# Side-chain replacements in an antibody Fv designed against a Micrococcaceae protein

Target sequence: MALKELTSEEREAARSKALQARTARADLKESFRAGKTTLQSVFETADVDDAIGRMRTVDLLQTLQGVGEVRAAKIMETCGISPNRRLRGLGRRQREALIAYIGR

Starting Fv: VH: EVQLVQSGAEVKKPGESLKISCKGSGYTTTDFNVAWVRQMPGKGLEWMGMIDMGNSNTRYSPSFQGQVTISADKSITTAYLQWSSLKASDTAMYYCARTTPLDFRSLYYWGQGTLVTVSS VL: DIVMTQTPLSSPVTLGQPASISCRSSQSLLSDKGYNQLSWLQQRPGQPPRLLIYKAINRVSGVPDRFSGSGAGTDFTLKISRVEAEDVGVYYCMQGLQDPFTFGGGTKVEIK

The two are predicted to dock like this:
């Protein structure tokens, strides 16, 4: 058996990191919905920030007015992006296609 | 692959002017800040100040206010650090560093540094 | 100005053993958003600084997981679980909560 038991400090650190990630994603979603940031800025940050980088592409797109799960999936299909792809996992051409499609 | 490329090393005499540059490349917007950081020989790091590349607002450490000018040319994604009259005590390595568009309080990318030597 | 105090000044470490670096700030680094605005930087010999940890606990993408940050408020720690030869260099903490951004004095990690 190789299970590692976490200390009380390790459990608290994990909770703090999860909360910070949730906060960062919520802040990003609000900024993106409000037009205060762009896809290019999001992708750049995703390359260094794990909370943003591990965010699902479909979740970001659903912050746009009139874009629900079905429409977000269609946008991703048009841009050649698989349904579960996270932001950091998008290649340069996929990012460019999405930026061009969304226009922001 | 954001990169910051700084201008080359400088050897100057006291009283001379100097402007060094920090050019960004990659798929970046101008929605970020560029900081200048001094490292005197054998010493630690000192934040000199910062410029918002989107609106050109500058902020200086009190220790450097009035001693240097930080500026930018957004059209070529380049920040500058400038002295009107160098002193021997300005001999140091100068780094530019920048934030991301979503975190203006951490310095994610660093240039290679510009060594400035000021001697008589 | 927020004063950043690092200890130790020098940390000679046997290869493969852990290293631990402390940083204390003269006031809390907790922001309005609930983040501690504390960064850890690595400067290898002859190289520019490199960001390892941001907001106290978050590794930059691509930084090995042997580096971890912890702490809150005024007390922060960088740990290297198993020091490798490439980890030699000077480590700095930096606060970005308020202007001027300030750095700790640095901790030199070297192989003994």

The target was an integration host factor-like helix-two turn-helix domain-containing protein from Micrococcaceae, or possibly one domain of it. Every structure and outcome described here came from model prediction rather than experiment. Binder residues are marked HC (heavy chain) or LC (light chain), and unmarked residues belong to the target. Numbering is sequential along each chain.

The site was largely helical. In the starting design, HC CDR3 lay against Leu28, Ser41, Glu44, Thr45 and Val48. LC CDR1 and CDR2 met the stretch from Ser16 to Ala24, while LC Tyr54 reached Asp49 and LC Ser61 reached Val48 and Arg88. Each mutant was made from the running best and compared with it.

## 1. LC I57L

The replacement LC I57L left predicted binding about the same. In CDR2, LC Ile57 had rested against Ser16, Lys17 and Gln20. Leucine, equal in size but branched farther from the backbone, kept Ser16 and Lys17 and lost Gln20, apparently at little cost. The starting design remained the running best.

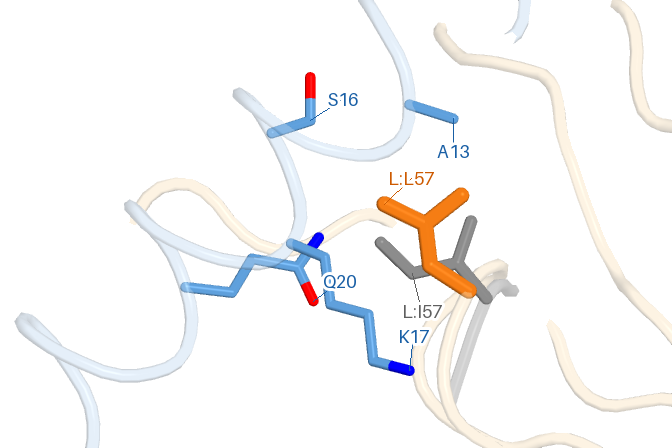
LC I57L beside Ala13, Ser16, Lys17 and Gln20, with the old side chain gray, the new one orange and target residues blue. Dashes in these pictures mark polar contacts in a single prediction; a bond that most other predictions lack is treated as absent in the text.

## 2. LC K55D

Mutant LC K55D was predicted to bind far more loosely than the running best. LC Lys55, in CDR2, had only grazed Gln20, and the mutant could not be placed reliably on the target, so contacts did not explain the loss. Reversing the charge may have been unfavorable near a surface bearing Asp27, Asp49 and Asp50. Lysine was retained.

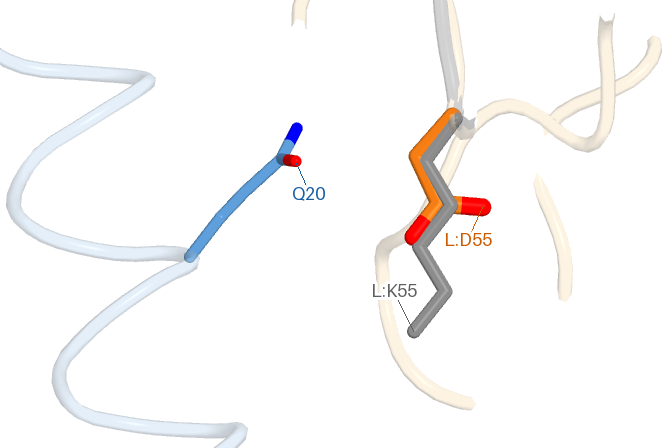
LC I57's neighbor replacement LC K55D near Gln20, with the mutant overlaid on the earlier design's pose.

## 3. HC T100I

Following HC T100I, computed affinity increased. In CDR3, HC Thr100 had only brushed Thr45 and Val48, whereas isoleucine packed against both. The backbone of HC Pro101 also gained a hydrogen bond to Thr45, although HC Tyr109 lost its packing with Val48. Isoleucine keeps threonine's β-branch but carries an ethyl group in place of the hydroxyl, which probably suited the methyl groups of Thr45 and Val48. This mutant became the running best.

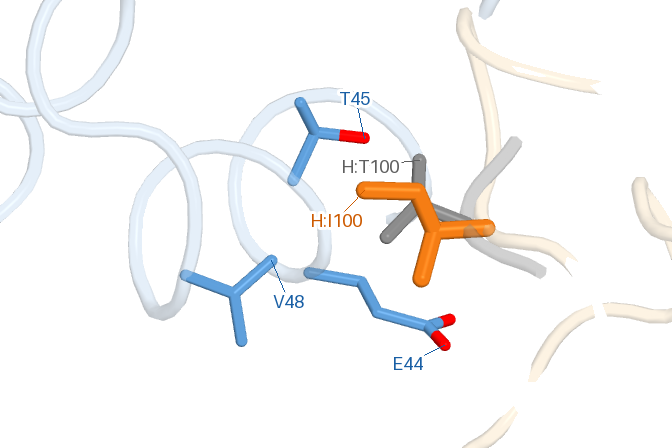
HC T100I with Glu44, Thr45 and Val48.

## 4. LC I57L

On the HC T100I background, LC I57L made the modelled hold on the target neither tighter nor looser. Leucine again kept the contacts with Ser16 and Lys17 while giving up Gln20. The replacement was not carried forward.

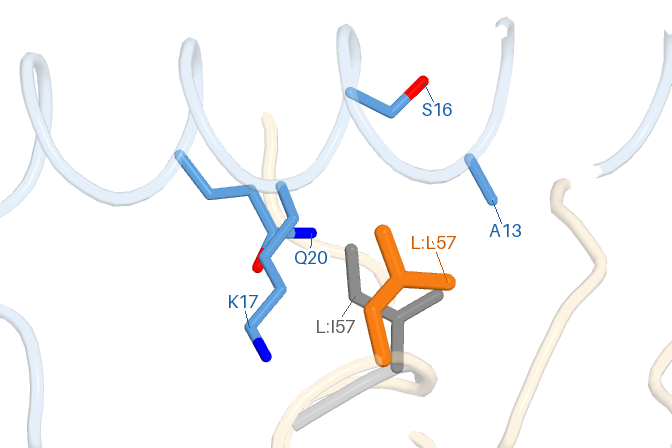
LC I57L with Ala13, Ser16, Lys17 and Gln20.

## 5. HC Y27W

According to the model, HC Y27W probably did not alter affinity. Tyrosine and tryptophan at this CDR1 position both made only glancing contact with Glu44, so the larger ring seemed to find no additional surface to cover. Nearby, HC Thr29 lost its packing against Gln40. The running best was unchanged.

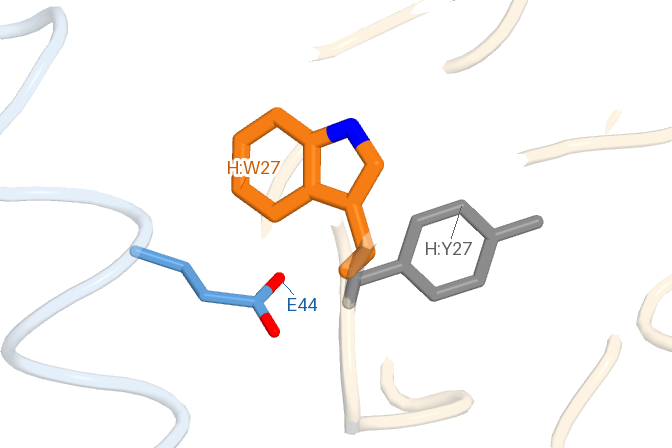
HC Y27W beside Glu44.

## 6. HC L102Q

Predicted affinity after HC L102Q stood below that of the running best. HC Leu102, in CDR3, had packed against Leu28 and Thr45. Glutamine kept both contacts and hydrogen-bonded to Thr45, but the bond from the HC Pro101 backbone to that residue disappeared. HC Thr29 gained a hydrogen bond to Ser41, and HC Tyr109 returned to Val48. These gains apparently could not offset the lost bond and the cost of placing a polar amide beside Leu28. Leucine was retained.

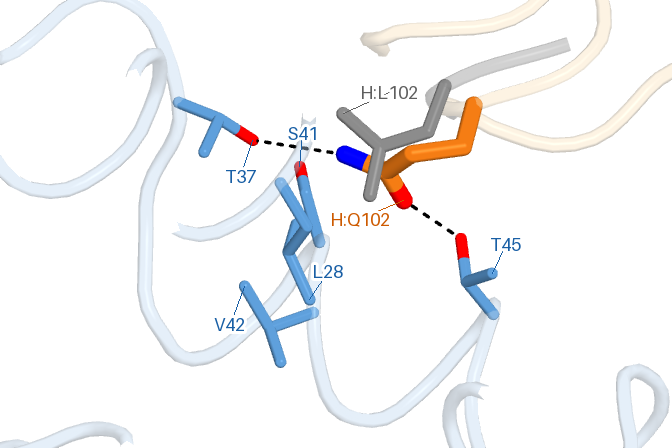
HC L102Q among Leu28, Thr37, Ser41, Val42 and Thr45.

## 7. HC L102I

The replacement HC L102I led to a decline in predicted binding. Isoleucine still met Leu28 and Thr45 and also reached Asp49, while HC Tyr109 regained Val48. However, HC Ile100 lost its packing with Thr45, and HC Pro101 lost both its packing with Glu44 and its backbone bond to Thr45. Because hydrophobicity changed little, a plausible cause was that β-branching shifted the neighboring loop residues. The mutant was set aside.

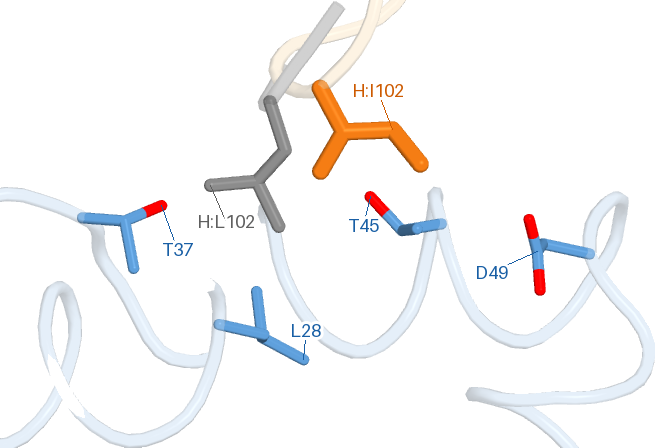
HC L102I with Leu28, Thr37, Thr45 and Asp49.

## 8. HC Y108F

Mutant HC Y108F was predicted to bind more tightly than the running best. This CDR3 ring lay against Val48 before and after, so the contacts alone did not account for the gain. Removing the hydroxyl may have spared the cost of partly burying a polar group that made no hydrogen bond to the target. The replacement joined HC T100I in the running best.

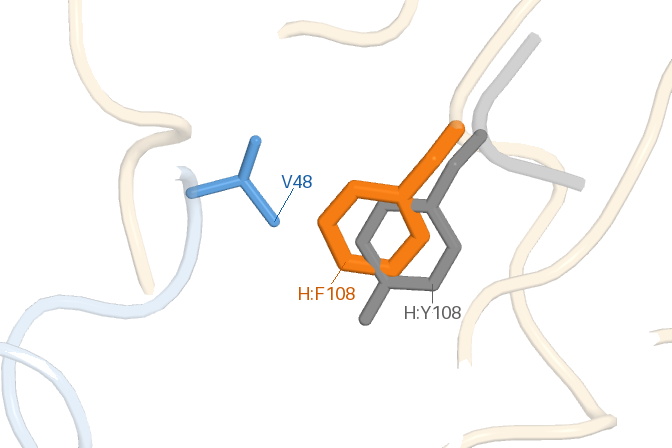
HC Y108F beside Val48.

## 9. HC R98N

Following HC R98N, computed affinity decreased. At the base of CDR3, HC Arg98 had formed a salt bridge with Glu44, whereas the shorter, neutral asparagine made no persistent target contact. HC Thr28 switched its hydrogen bond from Gln40 to Glu44, and HC Thr29 settled against Ser41. These neutral contacts were presumably poor substitutes for the charge pair. Arginine was retained.

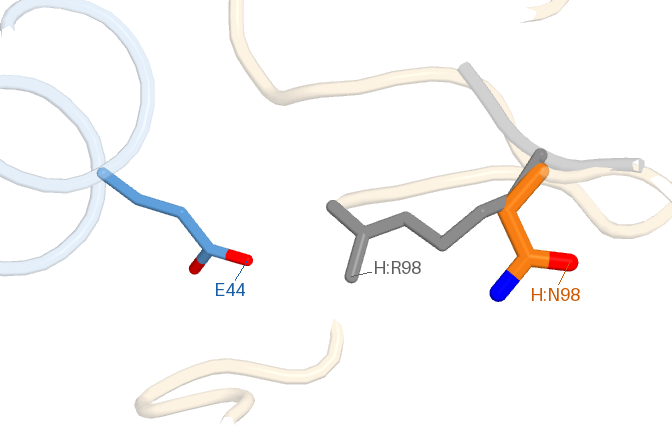
HC R98N near Glu44.

## 10. LC Q37L

With LC Q37L, the modelled hold on the target neither tightened nor loosened. Neither glutamine nor leucine at this CDR1 position engaged the target consistently, which may explain why the change in polarity mattered so little. The running best was unchanged.

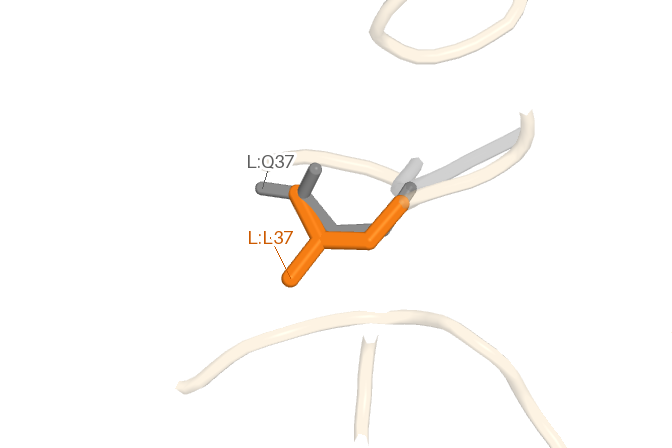
LC Q37L, with no target residue close enough to be drawn.

## 11. LC I57L

In the presence of HC T100I and HC Y108F, LC I57L probably did not alter affinity, according to the model. Packing with Gln20 was once more lost, while that with Ser16 and Lys17 persisted. The agreement across backgrounds suggested that this position tolerated either branching pattern. Isoleucine stayed.

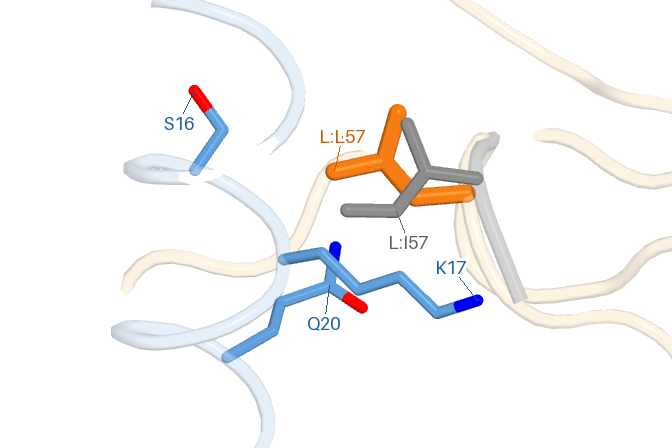
LC I57L with Ser16, Lys17 and Gln20.

## 12. HC P101A

After HC P101A, predicted affinity fell below that of the running best. HC Pro101, in CDR3, had packed against Ser41 and Glu44 and hydrogen-bonded to Thr45 through its backbone. Alanine merely skimmed Thr37 and Ser41, and the LC Lys55 backbone lost a hydrogen bond to Gln20. New contacts formed between HC Val2 and Glu44, HC Thr29 and Thr38, and HC Asp31 and Thr37, suggesting a shifted pose. The proline ring probably supplied both packing surface and a restraint on the loop, and it was retained.

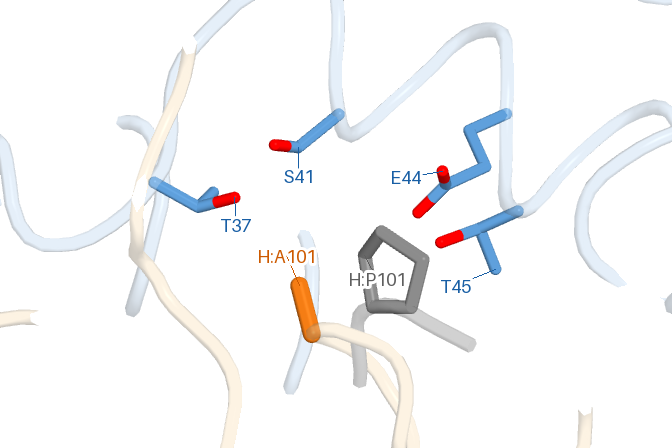
HC P101A with Thr37, Ser41, Glu44 and Thr45.

## 13. HC R105N

The replacement HC R105N brought no appreciable change in predicted binding. Although in CDR3, neither side chain made lasting contact with the target. The contrast with HC R98N suggested that an arginine in this loop was useful mainly when it had an acidic partner. The replacement was not adopted.

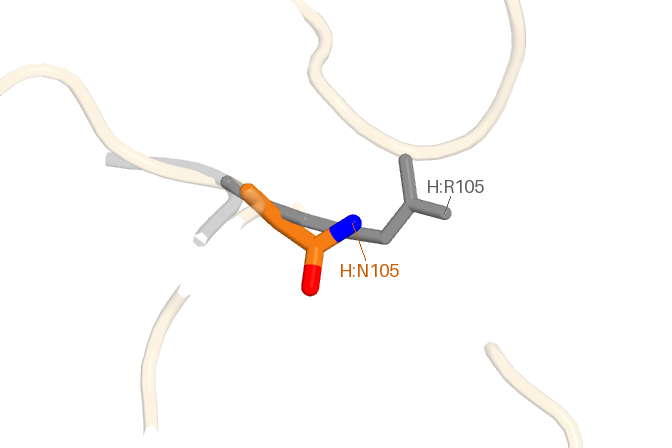
HC R105N, with no target residue near enough to be shown.

## 14. HC L102N

Mutant HC L102N was expected to bind far more loosely than the running best. Where leucine had packed against Leu28 and Thr45, asparagine scarcely reached either. Gln20 also lost its hydrogen bond with the LC Lys55 backbone, as did Gln40 with HC Thr28. Being polar like glutamine but shorter, asparagine probably sacrificed both nonpolar character and reach. Leucine was again retained.

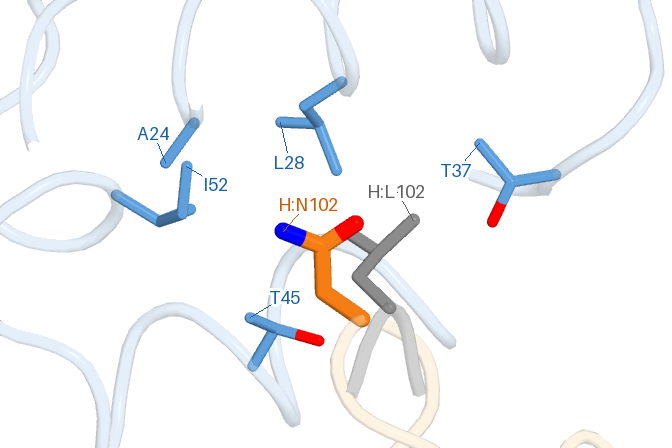
HC L102N among Ala24, Leu28, Thr37, Thr45 and Ile52.

## 15. HC P101Y

According to the model, HC P101Y probably lowered affinity. Tyrosine exchanged proline's contacts with Ser41, Glu44 and Thr45 for packing against Ser31 and Thr37 and a hydrogen bond to Ser31. HC Val2, HC Thr29 and HC Asp31 gained the same contacts as in the alanine mutant, while LC Tyr35 lost its packing with Thr23 and its hydrogen bonds to Asp27 and the Ala24 backbone. Small and large substitutes for proline thus both appeared to reseat the Fv. The running best was unchanged.

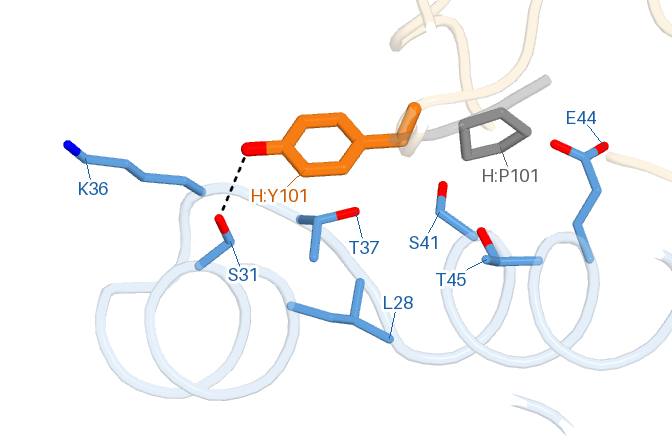
HC P101Y among Leu28, Ser31, Lys36, Thr37, Ser41, Glu44 and Thr45.

## Final design

The best design overall carried HC T100I and HC Y108F. It was predicted to bind far better than the starting Fv, and its interface was modelled with moderate confidence.

Final Fv: VH: EVQLVQSGAEVKKPGESLKISCKGSGYTTTDFNVAWVRQMPGKGLEWMGMIDMGNSNTRYSPSFQGQVTISADKSITTAYLQWSSLKASDTAMYYCARTIPLDFRSLFYWGQGTLVTVSS VL: DIVMTQTPLSSPVTLGQPASISCRSSQSLLSDKGYNQLSWLQQRPGQPPRLLIYKAINRVSGVPDRFSGSGAGTDFTLKISRVEAEDVGVYYCMQGLQDPFTFGGGTKVEIK

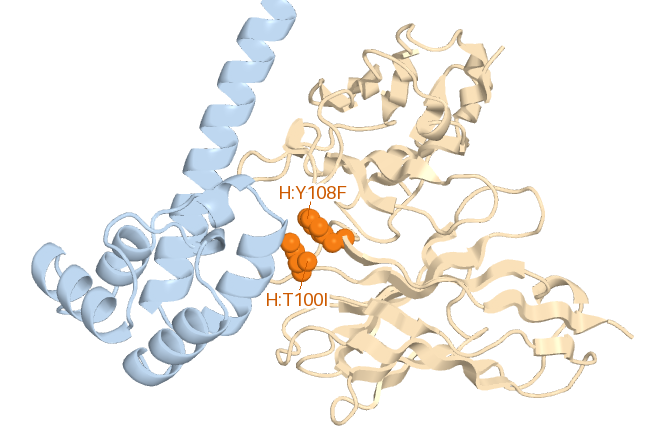
The whole final complex, with the target pale blue, the binder pale orange and side chains that differ from the start as orange spheres.

## What the predictions favor

The predictions favored an HC CDR3 that combined a charge pair with closely fitted nonpolar side chains: HC Arg98 against Glu44, HC Ile100 over Thr45 and Val48, the rigid HC Pro101 along Ser41 to Thr45, HC Leu102 against Leu28 and Thr45, and HC Phe108 on Val48. LC Tyr35, LC Tyr54, LC Asn58 and LC Ser61 supplied hydrogen bonds, and LC Lys33 a salt bridge to Asp27, although none was tested by replacement.

The predictions most strongly disfavored aspartate at LC 55 and asparagine at HC 102. They also argued against glutamine or isoleucine at HC 102, replacing HC Pro101, and removing the Glu44 salt bridge, even when new contacts appeared elsewhere. The replacements tried at HC 27, HC 105, LC 37 and LC 57 were tolerated but offered no predicted gain.